User: This nanobody is designed against MobC, a plasmid mobilization relaxosome protein from Oscillospiraceae. How does it sit?

Target: MSRNIVRHLRFSKSEYEAVSRKASYLKMPKGRFIRKIAVQGNMKRYDLYELRKITRAFNYCGDSLGQIRKIAETEKSEYLPEIENLQDRFLNISKSFEKEIKKLRPNVLL

Starting binder: QVQLQESGGGSVQAGGSLTLSCAASGYAFRYKSMGWFRQAPGKENEGVAAISIDGSDTTYADSVKGRFTISRDNAKDTVYLRMNSLKPEDTAIYYCASGLLADLEGDLVNYWGQGTQVTVSS

Predicted complex (target, then binder):
């Protein structure tokens, strides 16, 4: 195996201590730990493109549902309770999605 | 289409208080998480505070924790940032942000306000 490319990195004291602590926890040399995270670490850039599209779609659906509810109220529609139930379901799904996306954020730690 | 309008900015002496408001229009506010970001001259944009869709989860930058409070009023389609014990380093343009995810990263924000200036004199 050939590792003949060298790059110099500067760390703050706190950054280096964090790297050292994580590498030590895994019983791994610091150089190997840094390479492993950089090479095999999770890059979220393309996920952000798809997540942005999904969040935009959620916002659009929420706005549309709000407009539909308003029309139903104005016209005193007999289906208003069913529309309100759909709004409650959409709110619950939105909250669940928010929670799951938060878990998927790039994890900087162990 | 979502439109966000900030208000409540201005000048204040160090140690003073301000409350920023962000009014949302043209959409269903209750399905969106909200946040505040700021940009000081010569510095990068940074997340200040965020509040989840139902208001149960709030997040603050370490630099403002204990001094700033984010809240939301779904009846008025408005999010607030109450800023106490203001310091000169809090001087910045403050931006309201809206999206599905309430955090300080900003990369999943779908809509931004135009900004409001806050100036804190020593």
């Amino acid at each position: 195996m050939s590792r003949n490319i060298v790059r110099h990195l500067r760390f703050s004291k706190s950054e280096y201590e964090a790297v050292s602590r994580k590498a030590s926890y895994l019983k791994m040399p610091k150089g190997r730990f840094i390479r492993k995270i950089a090479v095999q670490g999770n890059m979220k850039r393309y996920d952000l493109y798809e997540l942005r599209k999904i969040t935009r779609a959620f916002n659009y659906c929420g706005d549309s549902l709000g407009q539909i509810r308003k029309i139903a109220e104005t016209e005193k529609s007999e289906y208003l309770p069913e529309i309100e139930n759909l709004q409650d379901r959409f709110l619950n799904i939105s909250k669940s999605f928010e929670k799951e996306i938060k878990k998927l954020r790039p994890n900087v730690l162990l | 289409q979502v439109q966000l309008q900030e208000s409540g900015g201005g000048s204040v002496q160090a140690g003073g208080s301000l409350t920023l408001s962000c009014a949302a229009s043209g959409y269903a506010f209750r399905y969106k998480s909200m946040g505040w970001f700021r940009q000081a001259p010569g510095k990068e944009n940074e997340g200040v505070a965020a509040i989840s869709i139902d208001g149960s989860d709030t997040t603050y930058a370490d630099s403002v924790k204990g001094r700033f409070t984010i809240s939301r009023d779904n009846a008025k389609d408005t999010v607030y940032l109450r800023m106490n014990s203001l310091k000169p380093e809090d001087t910045a343009i403050y931006y309201c942000a809206s999206g599905l995810l309430a955090d300080l990263e900003g990369d999943l924000v779908n809509y931004w306000g135009q900004g409001t200036q806050v100036t804190v004199s020593s």

Advisor: It lies across the target's helices. Numbering each chain sequentially, CDR1's Tyr31 rests on target Phe90 and Leu91, and CDR2's Ile53 on target Ser94, Lys95 and Glu98. CDR3 sets Leu100 against target Phe58 and Phe97, and Leu108 against target Leu48 and Leu51. All structures and effects here are predicted by a model, with no binding measured.

User: I'm curious whether S33D, L100I and E105D leave the target bound more firmly.

Advisor: No, less firmly, as predicted. Binder Ser33 grazed target Glu98, Leu100 sat on target Thr55, Phe58 and Phe97, and Glu105 leaned on target Arg105. The mutant has no reliable pose, so the cause is unclear.

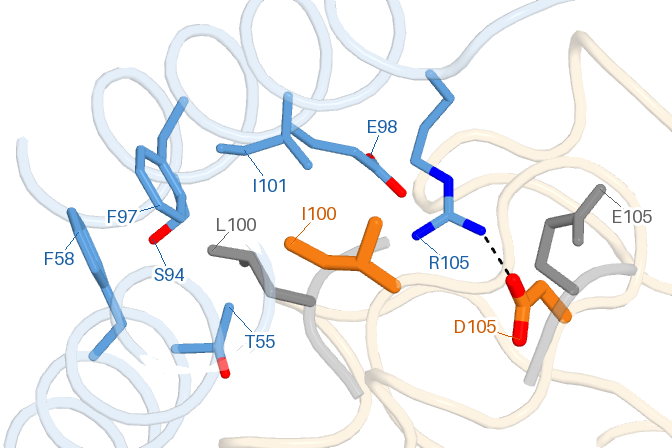
L100I and E105D with target Phe58, Phe97 and Arg105; old side chains are gray, new ones orange and target residues blue. These views use one predicted model apiece and draw its polar contacts as dashes; the text counts only contacts that most of the models share.

User: What's your best estimate of how A28G affects binding?

Advisor: It strengthens it, by this estimate. Binder Ala28 only brushed target Gly62 and Asp63. Gly28 hydrogen-bonds to Asp63 through its backbone, and neighboring Tyr27 gains target Gly66 and Gln67. Removing the methyl probably lets CDR1 settle closer. This becomes the best design so far.

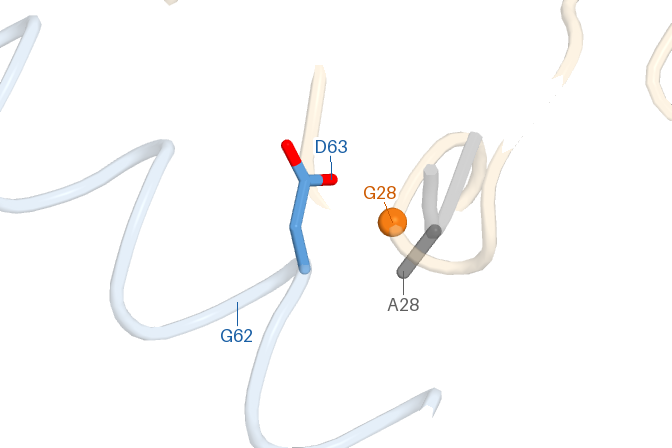
A28G with target Gly62 and Asp63.

User: Do G99S and L108F strengthen or weaken that complex?

Advisor: They weaken it, in the model. Binder position 99 makes no lasting contact either way. Phe108 keeps target Leu48 and Leu51 and trades Arg105 for Thr55 and Ile101, while binder Gly28 loses its hydrogen bond. Added bulk may shift the fit, so both changes are dropped.

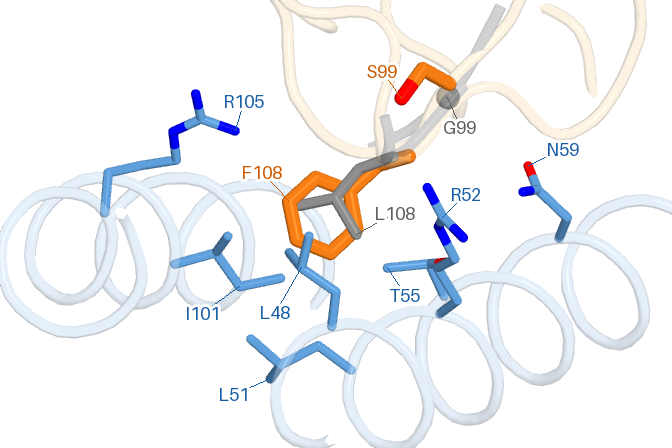
L108F and G99S with target Leu48, Leu51 and Ile101.

User: Thinking about N110V. Worth it?

Advisor: Not for binding; little difference is expected. Binder Asn110 hydrogen-bonded to target Thr55 and Asn59, whereas valine only presses against them and Arg56. Binder Tyr111 gains a hydrogen bond to target Asp63 as Gly28 loses its own. These exchanges may cancel, and Asn110 stays.

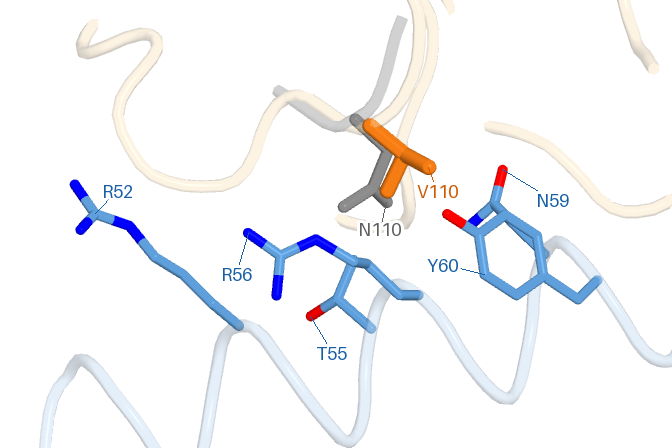
N110V with target Thr55, Arg56 and Asn59.

User: Would Y31F, L100V and L101V hold the target more firmly than the best design so far?

Advisor: No, about as firmly, by prediction. Binder Phe31 keeps tyrosine's packing without its hydrogen bond to target Gln87. Val100 loses target Phe58, and Val101 retains only target Ile101. New backbone hydrogen bonds from binder Ala102 to target Glu98 and Lys102 may compensate. The mutant is set aside.

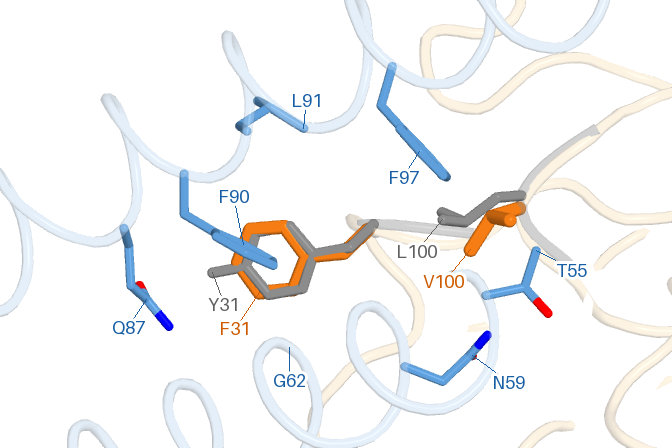
Y31F and L100V with target Gln87, Phe90 and Phe97.

User: Could you estimate whether Y31F with G99Y strengthens, weakens or preserves binding?

Advisor: It weakens it, by this estimate. Binder Phe31 again packs without the hydrogen bond, and Tyr99, like glycine, finds no stable partner. The contacts explain little, though both replacements of Gly99 accompany declines, so CDR3 may need its flexibility.

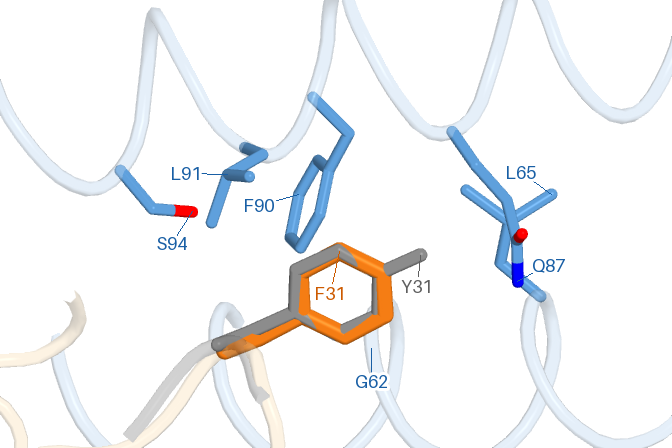
Y31F with target Gln87, Phe90 and Leu91.

User: Do G28L, L100T and Y111W strengthen or weaken the complex?

Advisor: They weaken it greatly, in the model. Binder Gly28 bonded to target Asp63, Leu100 covered target Phe58 and Phe97, and Tyr111 touched target Asn59. No dependable pose emerges. Crowding at 28 or a polar group at 100 could be responsible.

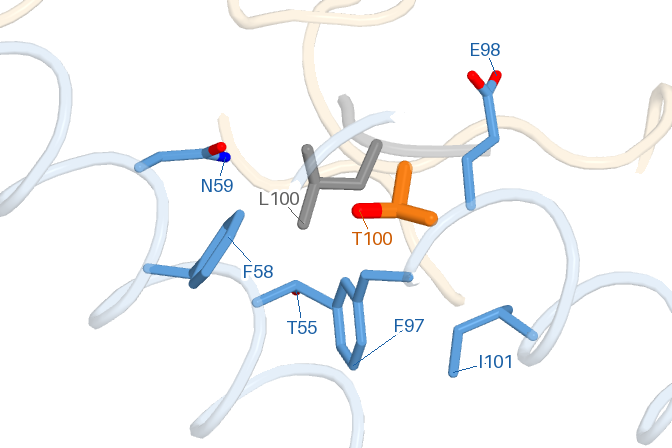
L100T with target Thr55, Phe58 and Phe97.

User: Is Y31F with S33G worth making?

Advisor: Probably, yes. A gain in binding is predicted. Binder Phe31 trades the hydrogen bond to target Gln87 for packing and keeps target Gly62, Phe90 and Leu91. Gly33 gives up serine's faint contact with target Glu98. Glycine may relax the loop, but neither change is isolated. Both join the best design so far.

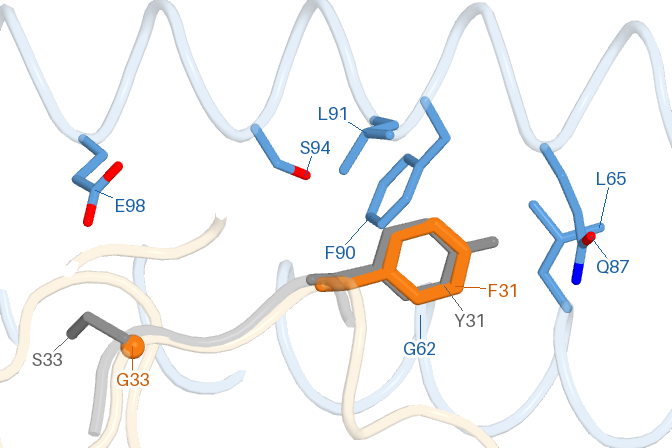
Y31F and S33G with target Phe90, Leu91 and Glu98.

User: I wonder whether S52K and D107I leave the target bound more firmly.

Advisor: No, far less firmly, the model predicts. Binder Ser52 skimmed target Glu98, while Asp107 formed a salt bridge with target Arg105 and a backbone hydrogen bond to target Arg52. Isoleucine cannot pair charges, but the mutant's pose is too uncertain to assign blame.

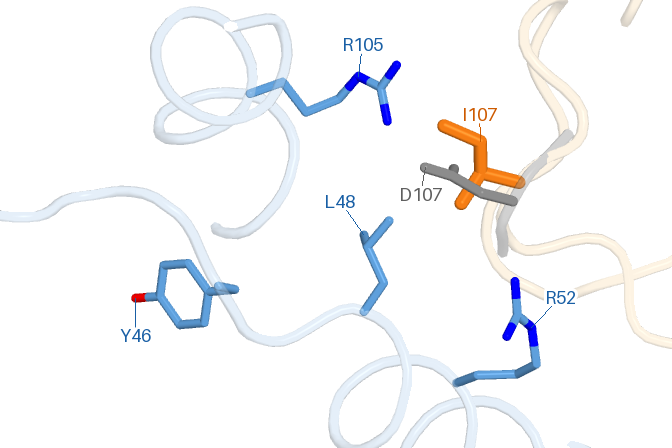
D107I with target Leu48, Arg52 and Arg105.

User: What's your estimate for F31T and E105Q?

Advisor: Binding weakens, by this estimate. Of the ring's partners, binder Thr31 retains only target Phe90. Gln105 adds a hydrogen bond to target Arg105, but binder Arg30 loses its salt bridge to target Asp88, and Asn110 leaves target Thr55. Threonine seems too small to cover the ring's patch.

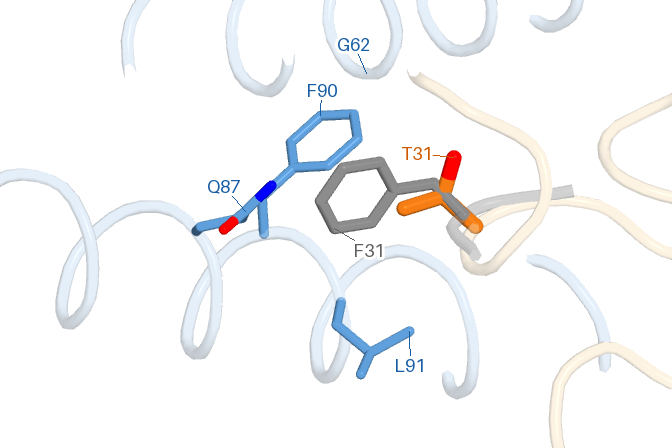
F31T with target Gly62, Gln87, Phe90 and Leu91.

User: Does N110T strengthen or weaken the complex?

Advisor: Neither, as modelled. Binder Thr110 keeps asparagine's hydrogen bond to target Asn59 but loses target Thr55, and binder Tyr111 slips off Asn59. Like the valine, this suggests a tolerant position. Asn110 remains.

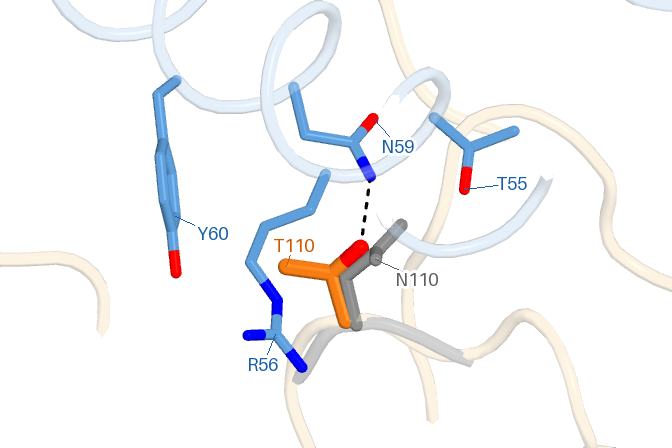
N110T with target Thr55 and Asn59, the old binder overlaid on the new pose.

User: Considering I53R. Worth it?

Advisor: Probably not; binding is predicted to fall sharply. Binder Ile53 nestled against target Ser94, Lys95 and Glu98, with a backbone hydrogen bond to Glu98. Arginine swaps that bond for a salt bridge and shifts toward target Leu91. Binder Asp54 loses target Lys95, and Asp57 its bridge to target Lys102. A compact hydrophobic side chain apparently seats CDR2 better.

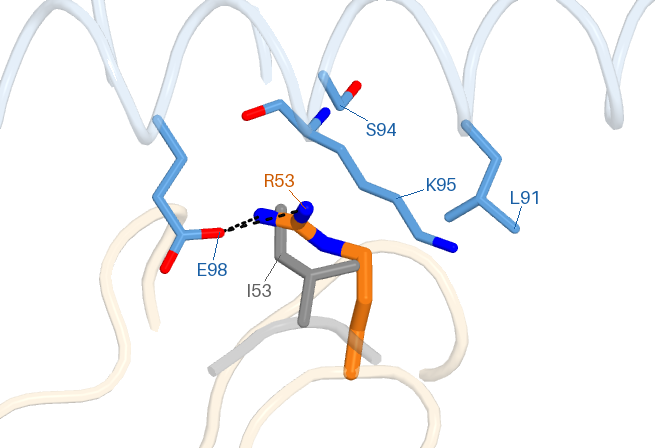
I53R with target Leu91, Ser94, Lys95 and Glu98.

User: Would G28D, L100M and V109Y give a firmer hold than the best design so far?

Advisor: No, a much looser one is predicted. Binder Gly28 lay beside target Asp63, Leu100 met target Phe58 and Phe97, and Val109 had no regular partner. Asp28 might repel Asp63, but without a trustworthy pose that is conjecture.

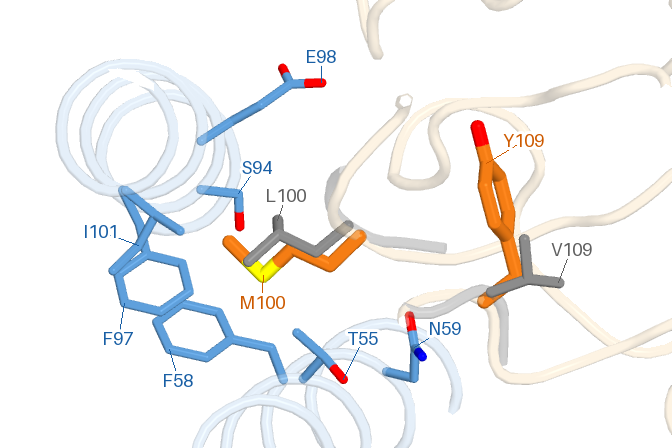
L100M and V109Y with target Phe58 and Phe97.

User: How do you estimate L100D, L101S and Y111L affect binding?

Advisor: They weaken it greatly, by this estimate. Binder Asp100 puts a charge against target Phe58 and Phe97, which is probably costly. Ser101 hardly reaches target Ile101 and loses Lys102 and Arg105. Leu111 abandons target Asn59 and Asp63, and binder Asn110's hydrogen bonds disappear.

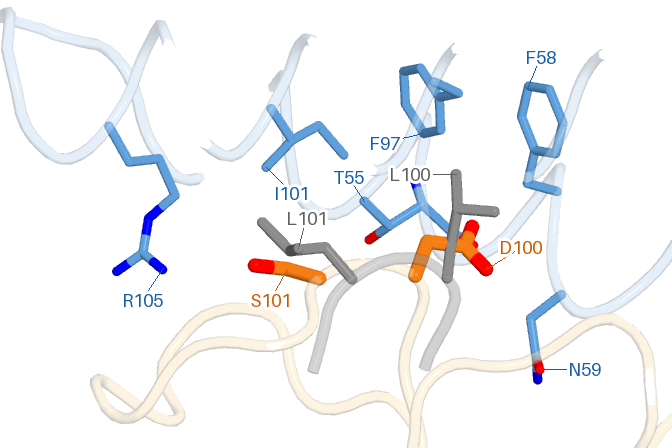
L100D and L101S with target Phe58, Phe97 and Ile101, the old binder overlaid on the new pose.

User: Do L101V, A102V and E105Y strengthen or weaken the complex?

Advisor: They strengthen it, in the model. Binder Val101 keeps target Ile101 and Lys102 but releases Arg105, and Val102 grazes Lys102, which alanine missed. Tyr105 replaces glutamate against target Arg105, where a ring could suit arginine's flat, charged end. Binder Arg30 gains a hydrogen bond to target Gln87, while Asp57 loses its salt bridge. Credit can't be divided, and all three enter the best design so far.

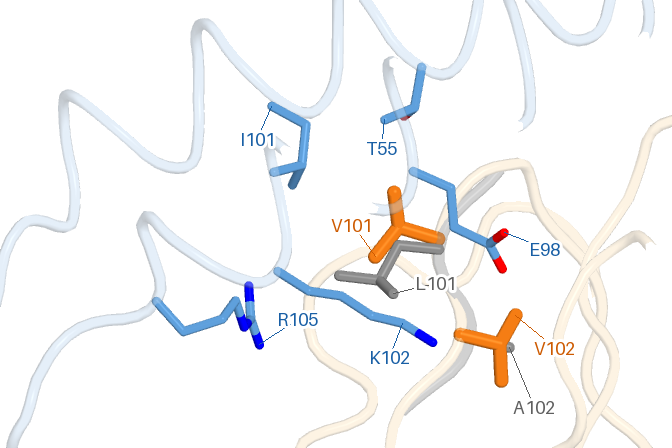
L101V and A102V with target Ile101, Lys102 and Arg105.

User: Are G28N, F31R and S52K worth making?

Advisor: Probably not; a steep fall in binding is predicted. Binder Asn28 loses glycine's bond to target Asp63, Arg31 loses all the ring's packing, and Arg30 lets go of target Gln87 and Asp88. Lys52 leans more fully on target Glu98 than serine did, but CDR1 appears to peel away.

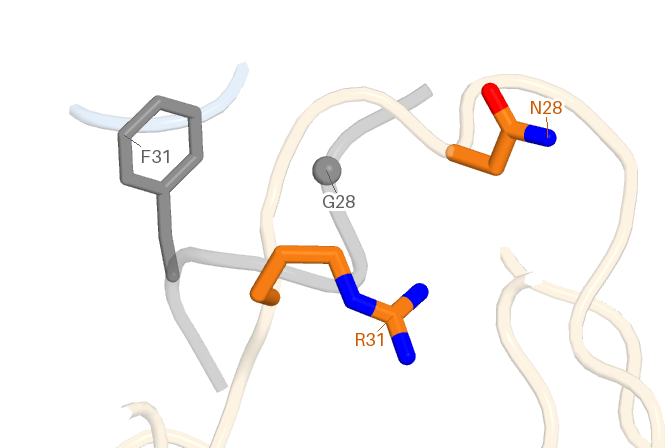
F31R and G28N, the old binder overlaid on the new pose, with no target residue close enough to draw.

User: I'm curious whether Y105S and L108N leave the target bound more firmly.

Advisor: No, far less firmly, by prediction. Binder Ser105 loses target Arg105, Asn108 keeps target Leu51 but loses Leu48 and Arg105, and Asp107's salt bridge breaks. These small polar side chains probably cover too little of this surface.

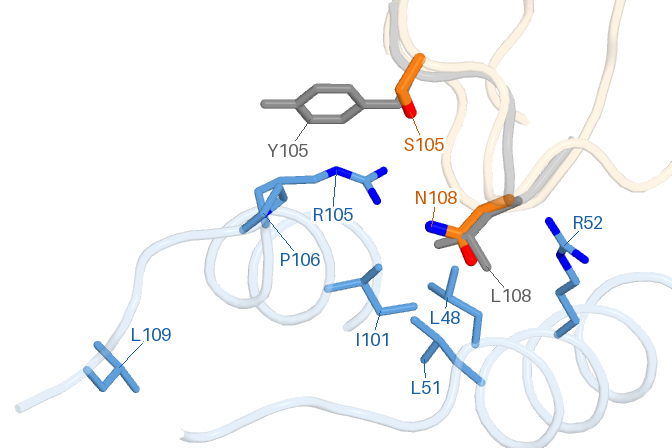
L108N and Y105S with target Leu48, Leu51 and Arg105.

User: Which design comes out best, and what does this target want?

Advisor: The one carrying A28G, Y31F, S33G, L101V, A102V and E105Y. It is predicted to bind far better than the start, with a confidently modelled interface.

Final binder: QVQLQESGGGSVQAGGSLTLSCAASGYGFRFKGMGWFRQAPGKENEGVAAISIDGSDTTYADSVKGRFTISRDNAKDTVYLRMNSLKPEDTAIYYCASGLVVDLYGDLVNYWGQGTQVTVSS

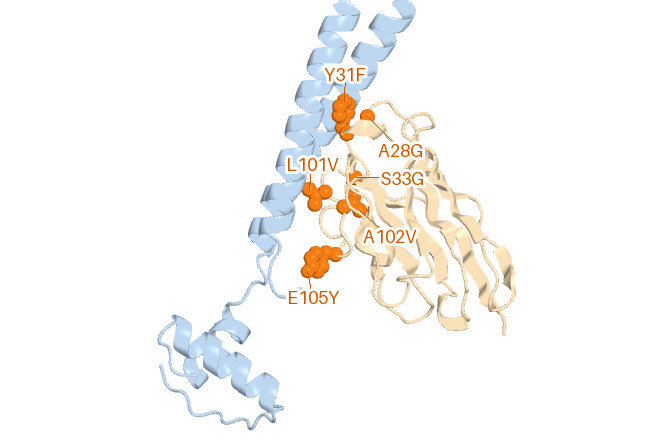
The final complex, target pale blue and binder pale orange, with side chains differing from the start as orange spheres.

The predictions favor hydrophobic anchors on the binder: an aromatic ring at 31 over target Phe90 and Leu91, Ile53 beside target Lys95, Leu100 on target Phe58 and Phe97, valine or leucine at 101 against target Ile101, and Leu108 on target Leu48 and Leu51. Around them, binder Arg30 and Lys32 pair with target Asp88 and Asp63, while binder Asp103, Asp107 and Tyr105 meet target Arg105. Glycine is favored at 28, and less certainly at 33 and 99, while 110 is tolerant.

They disfavor crowding position 28, removing Asp107's charge, and making the anchors polar or charged. Most of this rests on combined changes, but Arg53 alone shows that a new salt bridge can come with much weaker predicted binding.